Researcher: How does an antibody grip a surface where acidic and basic side chains lie right beside hydrophobic ones? That is the problem posed by this site on a DksA C4-type domain-containing protein from Chloroflexota.

The target sequence is: MAIDRLPRAEARVTEGQREAIEEAMRIIVEEDRERGVDPFATFGCRRCGKQRQLIGSVDYEGIRLCNSCATRFEMARMTGKARSAAAFVGQTTNAH

The starting Fv is: VH: EVQLQESGAELMKPGASVKISCKATGYFSRRSSWEWIKQRPGHSLEWIGEIVPFINQAYYNEKVKGKVTFTADASSNTAYMQLSSLTSEDSAVYYCARWGENKQYWGQGTTLTVSS VL: DIELTQSPATLSVTPGDSVSLSCRASQSVSEFLHWYQQKSHESPRLLIKYASELLSGIPSRFSGSGSGTDFTLSINSVETEDFGVYFCQQTLQPPFTFGGGTKLDIK

In silico complex, binder last:
């Protein structure tokens, strides 16, 4: 009788997936600079809670994430760790 | 001025495929997703899914897996939704939508009619 | 899927009346609930995001409240341009479901 317990491995992005996401995020930054987005404009990032540059930020269903948090969200989304930006921001630092 | 313009109404036979387009004018480069929403007559709105073009990723409502394919063309700032194996249940108005900073933008809707 | 139940299905009022529309979620959606207006033969229009944040250009007679499972859209002193169908939508977890709608009719 085979034991059918599958390992509870969290899927991880491949090296190629990570590189593609990081490259896309760099391209967004360059697009904003070329478009003339104010380099001093900031906003409150809903995930990290800090004032961040508007340049390179991404809007997900009305939740704006800074470039760094958007990168982390896209990786989390690919691996099923977060199903939406709303769920992702709800995963901020909580007392456990 | 930001606008989303969808392709025109379609009359199709069961079993066929159709591709609906959504062209954005104004600034909507690769920073946000295109969302697709279905509305059958007398029914509420149904979220079909979205495509995030800057990472070339689509996310679908499980109910439409295998029926719907999203694509996007950054050079023309246009997103596409293809529906295959059409049935009468696919007759609806199909909207594309995108979130902006302080506003949400919707296409005018594409009416799809599937009849024999 | 998270189900959103809107009530009443239809609400008939006279311009100048104040009204409240209800949206109830089958499980908590925290504040990730949005309100839309759809007039006949038009695309939906977002009025309120995150339960209570009024979008730019939307009249201040509209307001939203609630969190978790129970949400309310309020219209203080209804005007003739407010008649139409109102939908709620949650964006906590896909599919990002909509409620069945509340039709606001002139009495």
């Amino acid at each position: 009788m085979a034991i059918d317990r599958l390992p509870r491995a969290e899927a991880r992005v491949t090296e190629g997936q990570r590189e593609a996401i990081e490259e896309a995020m760099r391209i967004i930054v360059e697009e904003d600079r070329e478009r003339g987005v104010d380099p001093f404009a900031t906003f409150g990032c809903r995930r990290c809670g800090k004032q961040r540059q508007l340049i390179g930020s991404v809007d997900y269903e009305g939740i704006r994430l800074c470039n760094s948090c958007a990168t982390r969200f896209e990786m989390a989304r690919m691996t099923g760790k977060a199903r939406s930006a709303a769920a992702f921001v709800g995963q901020t630092t909580n007392a456990h | 001025e930001v606008q989303l313009q969808e392709s025109g109404a379609e009359l199709m036979k069961p079993g066929a495929s159709v591709k609906i387009s959504c062209k954005a004018t104004g600034y909507f480069s690769r920073r946000s997703s295109w969302e697709w929403i279905k509305q059958r007559p007398g029914h509420s709105l149904e979220w079909i899914g979205e495509i995030v073009p800057f990472i070339n990723q689509a996310y679908y409502n499980e109910k439409v897996k295998g029926k719907v394919t999203f694509t996007a063309d950054a050079s023309s700032n246009t997103a596409y939704m293809q529906l295959s194996s059409l049935t009468s249940e696919d007759s609806a108005v199909y909207y594309c939508a995108r979130w902006g900073e302080n506003k949400q933008y919707w296409g005018q809707g594409t009416t799809l009619t599937v009849s024999s | 899927d998270i189900e959103l139940t809107q009530s009443p299905a239809t609400l008939s009022v006279t311009p100048g009346d104040s009204v409240s529309l209800s949206c109830r979620a089958s499980q908590s959606v925290s504040e990730f609930l949005h309100w839309y207006q759809q007039k006949s033969h038009e695309s939906p229009r977002l009025l309120i995001k995150y339960a209570s944040e009024l979008l730019s250009g939307i009249p201040s007679r509209f307001s939203g409240s609630g969190s978790g499972t129970d949400f309310t859209l309020s219209i203080n002193s209804v005007e003739t341009e407010d008649f139409g169908v109102y939908f709620c939508q949650q964006t906590l977890q896909p599919p990002f479901t909509f409620g069945g709608g509340t039709k606001l009719d002139i009495k």

Modeller: Every structure and outcome here is a model's prediction, with no experimental test behind it. Numbering runs sequentially along each chain, without an antibody scheme. Binder residues carry VH or VL, and the others belong to the target.

Researcher: Round one is VH E50Q + VL L92V. VH E50 forms a salt bridge with R77 but sits near the like-charged E61. VL L92 lies against A86 and A87, with a backbone hydrogen bond to S84. What happens?

Modeller: The design ranks far worse. The pose changes, and neither new residue holds a steady contact. Losing the charge, shortening the leucine, or both could be responsible.

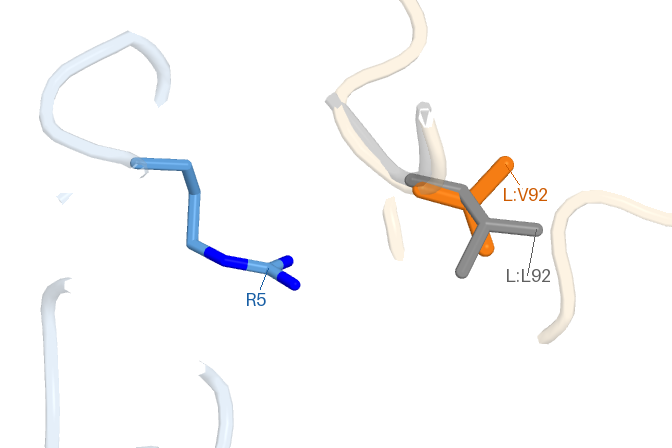
VL L92V near target R5, with the old binder laid onto the new pose, the old side chain gray, the new one orange and the target blue. In every panel, a dashed line is a polar contact in that particular model; the text follows the consensus of the predictions, so the two can differ.

Researcher: What about VH F54W + VL F96N? VH F54 rests on A24, M25 and I28, and VL F96 on E61 and S84.

Modeller: Predicted affinity decreases sharply. The tryptophan lies against I21, A24 and E74, while the asparagine has no lasting contact. Aromatic packing is disturbed in both places, so I can't apportion the loss.

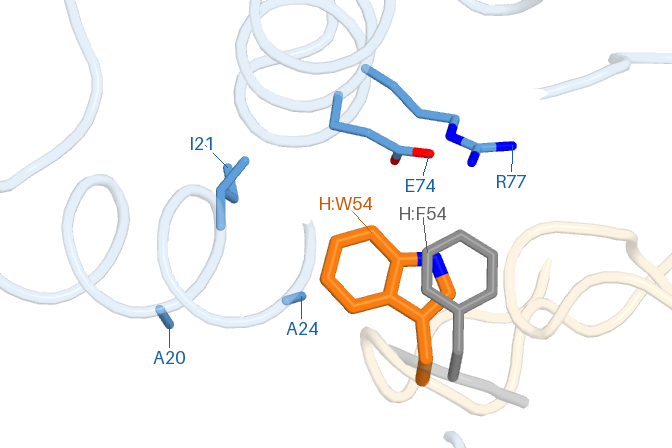
VH F54W with target A20, I21, A24, E74 and R77, the old binder laid onto the new pose.

Researcher: Next is VH Y27E, in CDR-H1. The tyrosine packs against R35 and hydrogen-bonds to it.

Modeller: It outperforms the start in silico and becomes the running best. The glutamate makes no steady contact, so the contacts don't explain the gain.

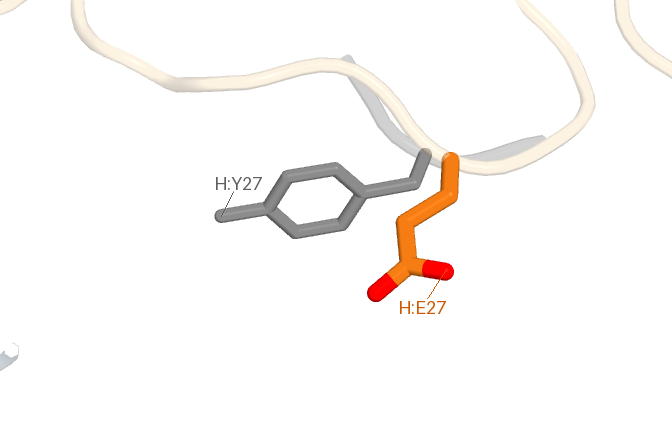
VH Y27E, with the old binder laid onto the new pose and no target residue close enough to draw.

Researcher: On that background, how does VH V52E + VH W99H fare? The valine grazes R77, and the tryptophan leans on E61.

Modeller: It is far less likely to bind, by the model. VH E52 pairs with R77 but also approaches E74, and the histidine still meets E61. Elsewhere VH E101 gains a salt bridge to R64, and VH R31 leaves V58. Repulsion from E74 or the smaller ring may outweigh the new pairings.

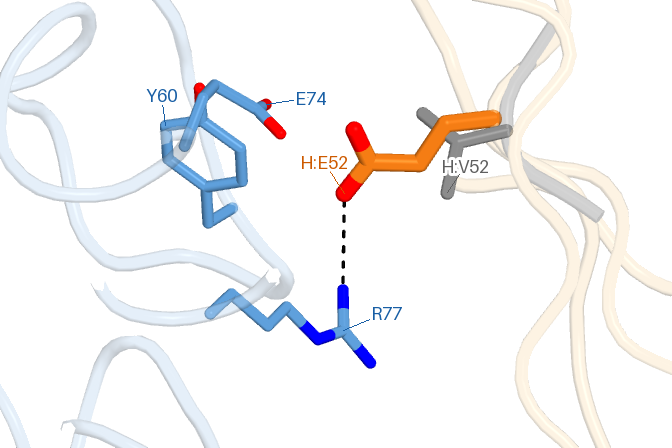
VH V52E with target Y60, E74 and R77.

Researcher: And VL S30H + VL E31L, in CDR-L1? The serine has no steady partner, and the glutamate just brushes R46.

Modeller: The pair is predicted to be harmful. The histidine only skims target H96, the leucine finds no partner, and VH R30 loses its salt bridge to target E31. Removing an acid near R46 may contribute, though it isn't tested alone.

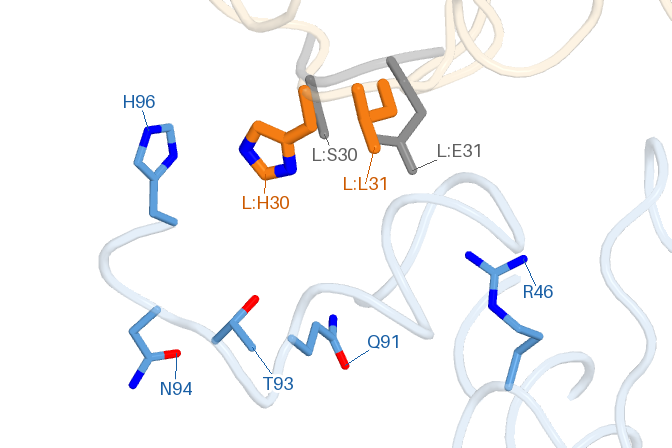
VL S30H + VL E31L with target R46, Q91, T93, N94 and H96.

Researcher: Take VH S29D + VH P53T. Neither old residue is in steady contact in the running best.

Modeller: Predicted affinity increases, and both replacements carry forward alongside VH E27. Neither new side chain engages the target steadily, although VH E101 picks up a salt bridge to R64. An indirect effect on loop shape or local charge is possible.

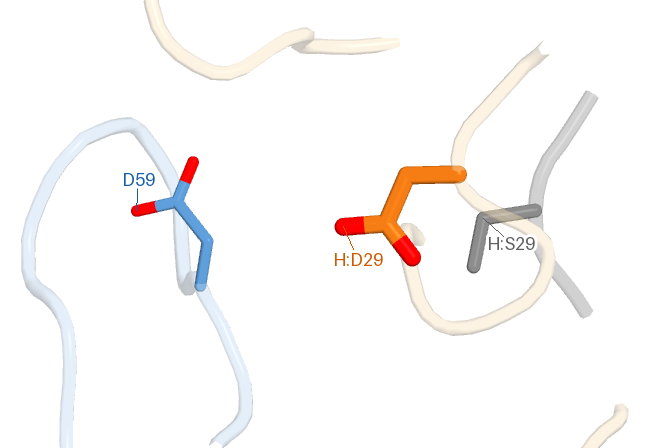
VH S29D with target D59.

Researcher: Now VH T53A + VL P94E. The threonine has no steady contact, and the proline sits against R83.

Modeller: This underperforms the running best in silico. The alanine stays unengaged, while VL E94 keeps the packing, hydrogen-bonds to R83 through the backbone and pairs with R77. VL T91 and VL Q93 gain contacts too, so the contacts don't account for the decline. Perhaps proline's rigidity helps CDR-L3, or the threonine matters.

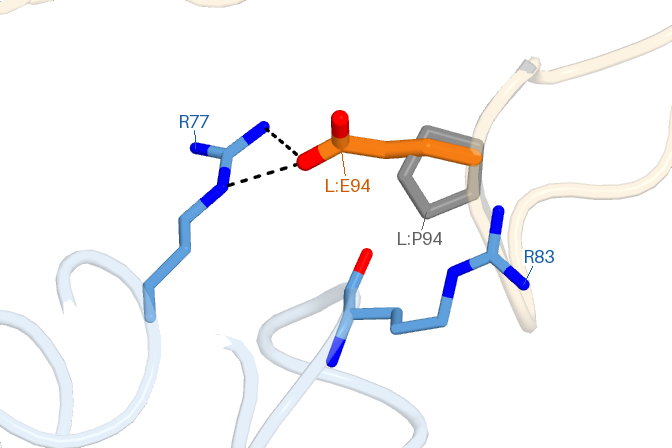
VL P94E with target R77 and R83.

Researcher: What does VL F96H do by itself? The phenylalanine now packs against S84.

Modeller: It ranks worse. Histidine doesn't maintain the contact, just as asparagine doesn't. I infer that this spot favors a large nonpolar ring over a smaller, polar side chain.

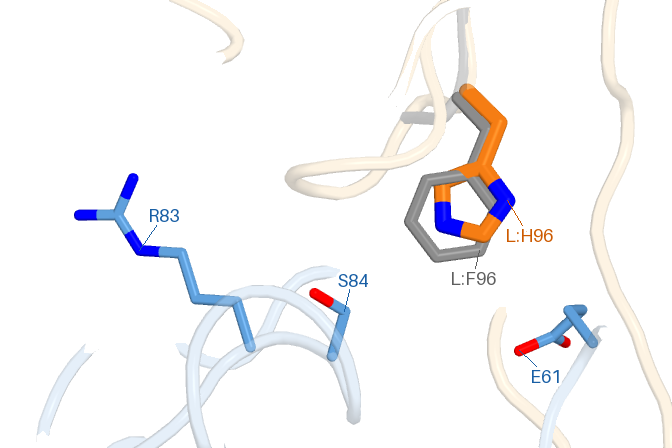
VL F96H with target E61, R83 and S84.

Researcher: Nearby is VL T91I, where the threonine lightly touches S84 and A86.

Modeller: That is predicted to be harmless, but no improvement, so the threonine stays. Isoleucine makes the same glancing contacts, suggesting that little depends on the hydroxyl. The bridge from VH E101 to R64 disappears at no evident cost.

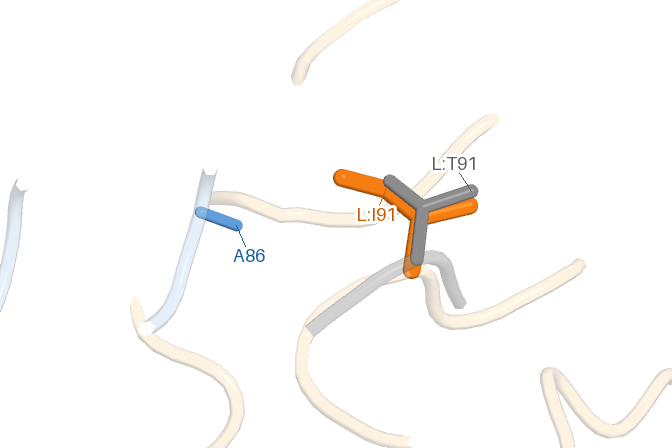
VL T91I with target A86.

Researcher: How about VH I55L + VL F96S? The isoleucine lies against E74, and the phenylalanine against S84.

Modeller: The design is less likely to bind, by the model. Leucine keeps E74 and adds I21, but serine loses S84. In CDR-H1, VH D29 pairs with R64, VH R30 nears the like-charged R35, and VH R31 loses its hydrogen bond to the S57 backbone. The loss fits the other VL F96 replacements, though leucine's share is unknown.

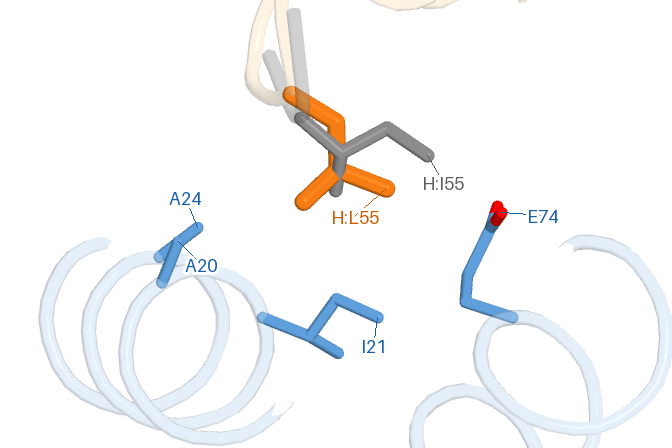
VH I55L with target A20, I21, A24 and E74.

Researcher: Consider VL Y50W, in CDR-L2. The tyrosine covers G62 and I63 and hydrogen-bonds to the E61 backbone.

Modeller: Predicted affinity is about unchanged, and tyrosine is kept. Tryptophan preserves the packing without the hydrogen bond, and the VH E101 bridge to R64 drops out again. The aromatic face probably matters more than the hydroxyl.

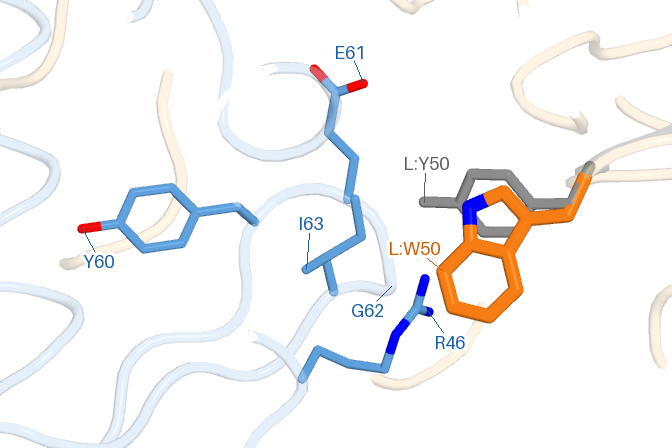
VL Y50W with target R46, Y60, E61, G62 and I63.

Researcher: Then VH Y59Q + VH E101W? The tyrosine rests on R77, and the glutamate pairs with R64.

Modeller: It ranks about level and isn't adopted. The glutamine only grazes R83, while the tryptophan packs against L54 and R64. VH D29 pairs with R64 but nears D59, VH R31 leaves S57 and V58, and VH Q57 leaves M78. Gains and losses may cancel.

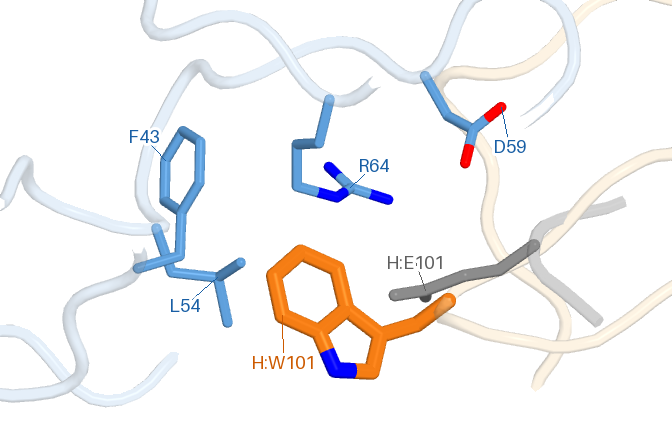
VH E101W with target F43, L54, D59 and R64.

Researcher: What of VH E27Y + VL Q93D, which restores the original tyrosine? VH E27 has no steady contact, and VL Q93 just reaches S84.

Modeller: The pair is predicted to be helpful and gives a new running best. VL D93 packs against R83 and forms a salt bridge with it, while the tyrosine only brushes R35. VL Y50 gains packing on E61, and VH E101 lets go of R64. Matching an acid to R83 is a plausible reason, but neither replacement is isolated.

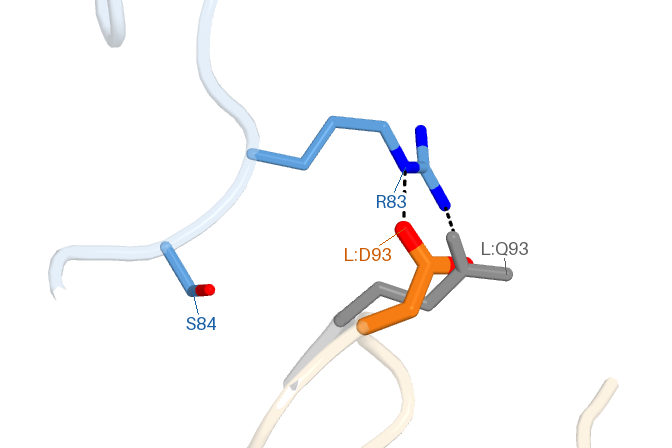
VL Q93D with target R83 and S84.

Researcher: From there, VH I55R replaces the isoleucine lying against E74. How does it compare?

Modeller: Predicted affinity decreases. Arginine keeps the packing and forms a salt bridge with E74, but VH Q57 loses M78, VH R31 loses S57, and VL Y50 no longer packs against E61. A long, charged side chain may fit poorly beside the hydrophobic I21, A24 and M78.

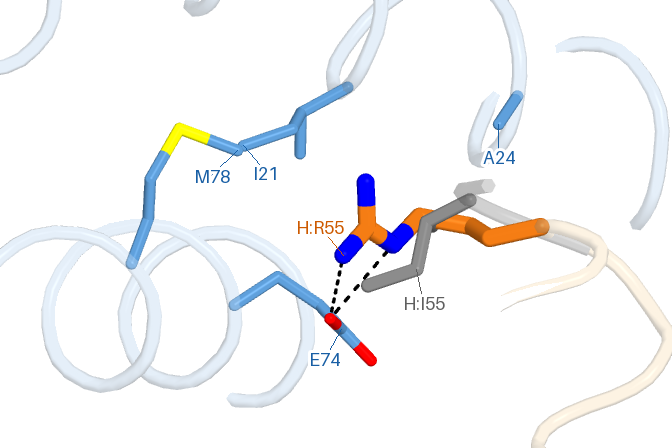
VH I55R with target I21, A24, E74 and M78.

Researcher: And VH Q57V + VH N102G? The glutamine lies on M78, and the asparagine has no steady partner.

Modeller: The design performs about the same in silico, so the running best stands. Valine still meets M78, and glycine stays out of contact. The methionine seems to accept nonpolar contact from either side chain.

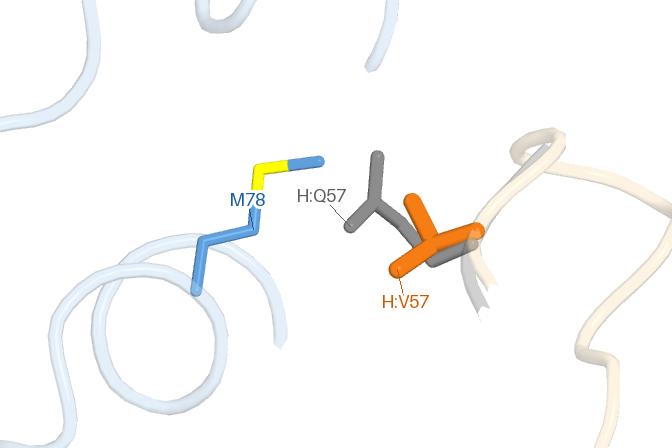
VH Q57V with target M78.

Researcher: What happens with VH D29S, a return to serine? The aspartate makes only faint contact with R35.

Modeller: It ranks far worse. Serine skims D32, and CDR-H1 contacts shift: VH Y27 settles on R35, while VH R31 trades its hydrogen bond to S57 for a backbone one with D59. This single replacement shows that the aspartate matters to the prediction on this background, perhaps by positioning the loop.

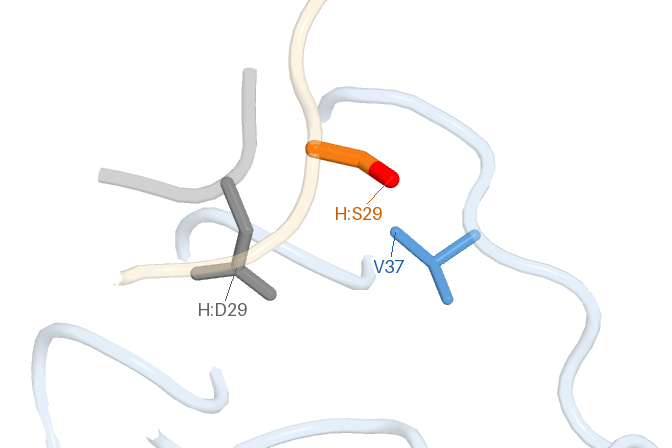
VH D29S with target V37, the old binder laid onto the new pose.

Researcher: And VH Y59W, where the tyrosine packs against R77?

Modeller: It is predicted to be harmless, with no gain, and isn't kept. Tryptophan rests on R77 too, so either ring appears to suit the arginine.

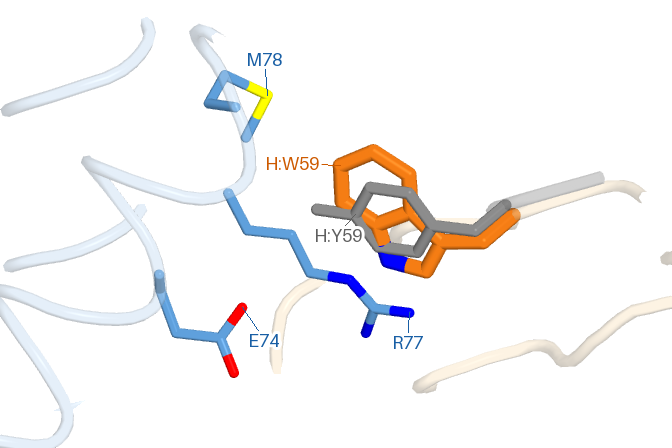
VH Y59W with target E74, R77 and M78.

Researcher: Which design is best overall?

Modeller: The one from round thirteen, which differs from the start by VH S29D + VH P53T + VL Q93D. It ranks far better than the start, and its predicted interface is confident.

Its sequence is: VH: EVQLQESGAELMKPGASVKISCKATGYFDRRSSWEWIKQRPGHSLEWIGEIVTFINQAYYNEKVKGKVTFTADASSNTAYMQLSSLTSEDSAVYYCARWGENKQYWGQGTTLTVSS VL: DIELTQSPATLSVTPGDSVSLSCRASQSVSEFLHWYQQKSHESPRLLIKYASELLSGIPSRFSGSGSGTDFTLSINSVETEDFGVYFCQQTLDPPFTFGGGTKLDIK

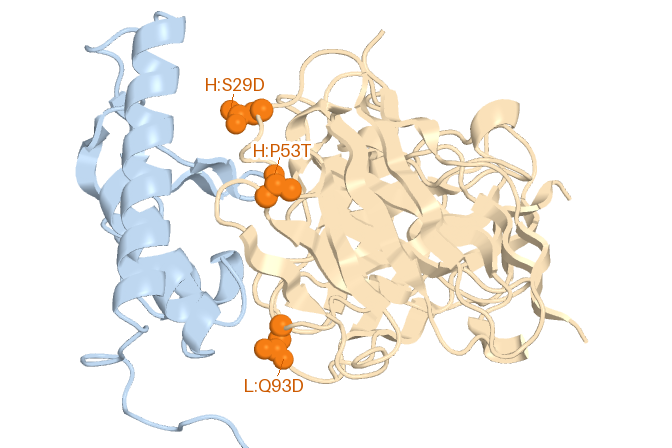
The whole final complex, with the target pale blue, the binder pale orange and side chains that differ from the start as orange spheres.

Researcher: So what does this target want from a binder?

Modeller: The predictions favor nonpolar packing flanked by matched charges. VH F54 covers M25, I28 and V58, VH I55 meets E74, and VH W99 meets E61. VL F32 and an aromatic at VL 50 cover I63, VL L92 lies on A86 and A87, and VL P94 and VL F96 rest on R83 and S84.

VH R30 and VH R31 pair with target E31 and D32, while the acids VH E50, VL E31 and VL D93 pair with R77, R46 and R83. Many of these roles rest on modelled contacts or paired replacements. Single replacements most clearly favor aspartate at VH 29, phenylalanine at VL 96 and isoleucine over arginine at VH 55. VH 57, VH 59 and VL 91 look more tolerant.

The predictions argue against smaller polar residues at VL 96, and against adding a charge merely because a partner is within reach. Designs with new salt bridges from VH 52, VH 55 or VL 94 all rank worse, whereas the favored VH D29 hardly contacts the target.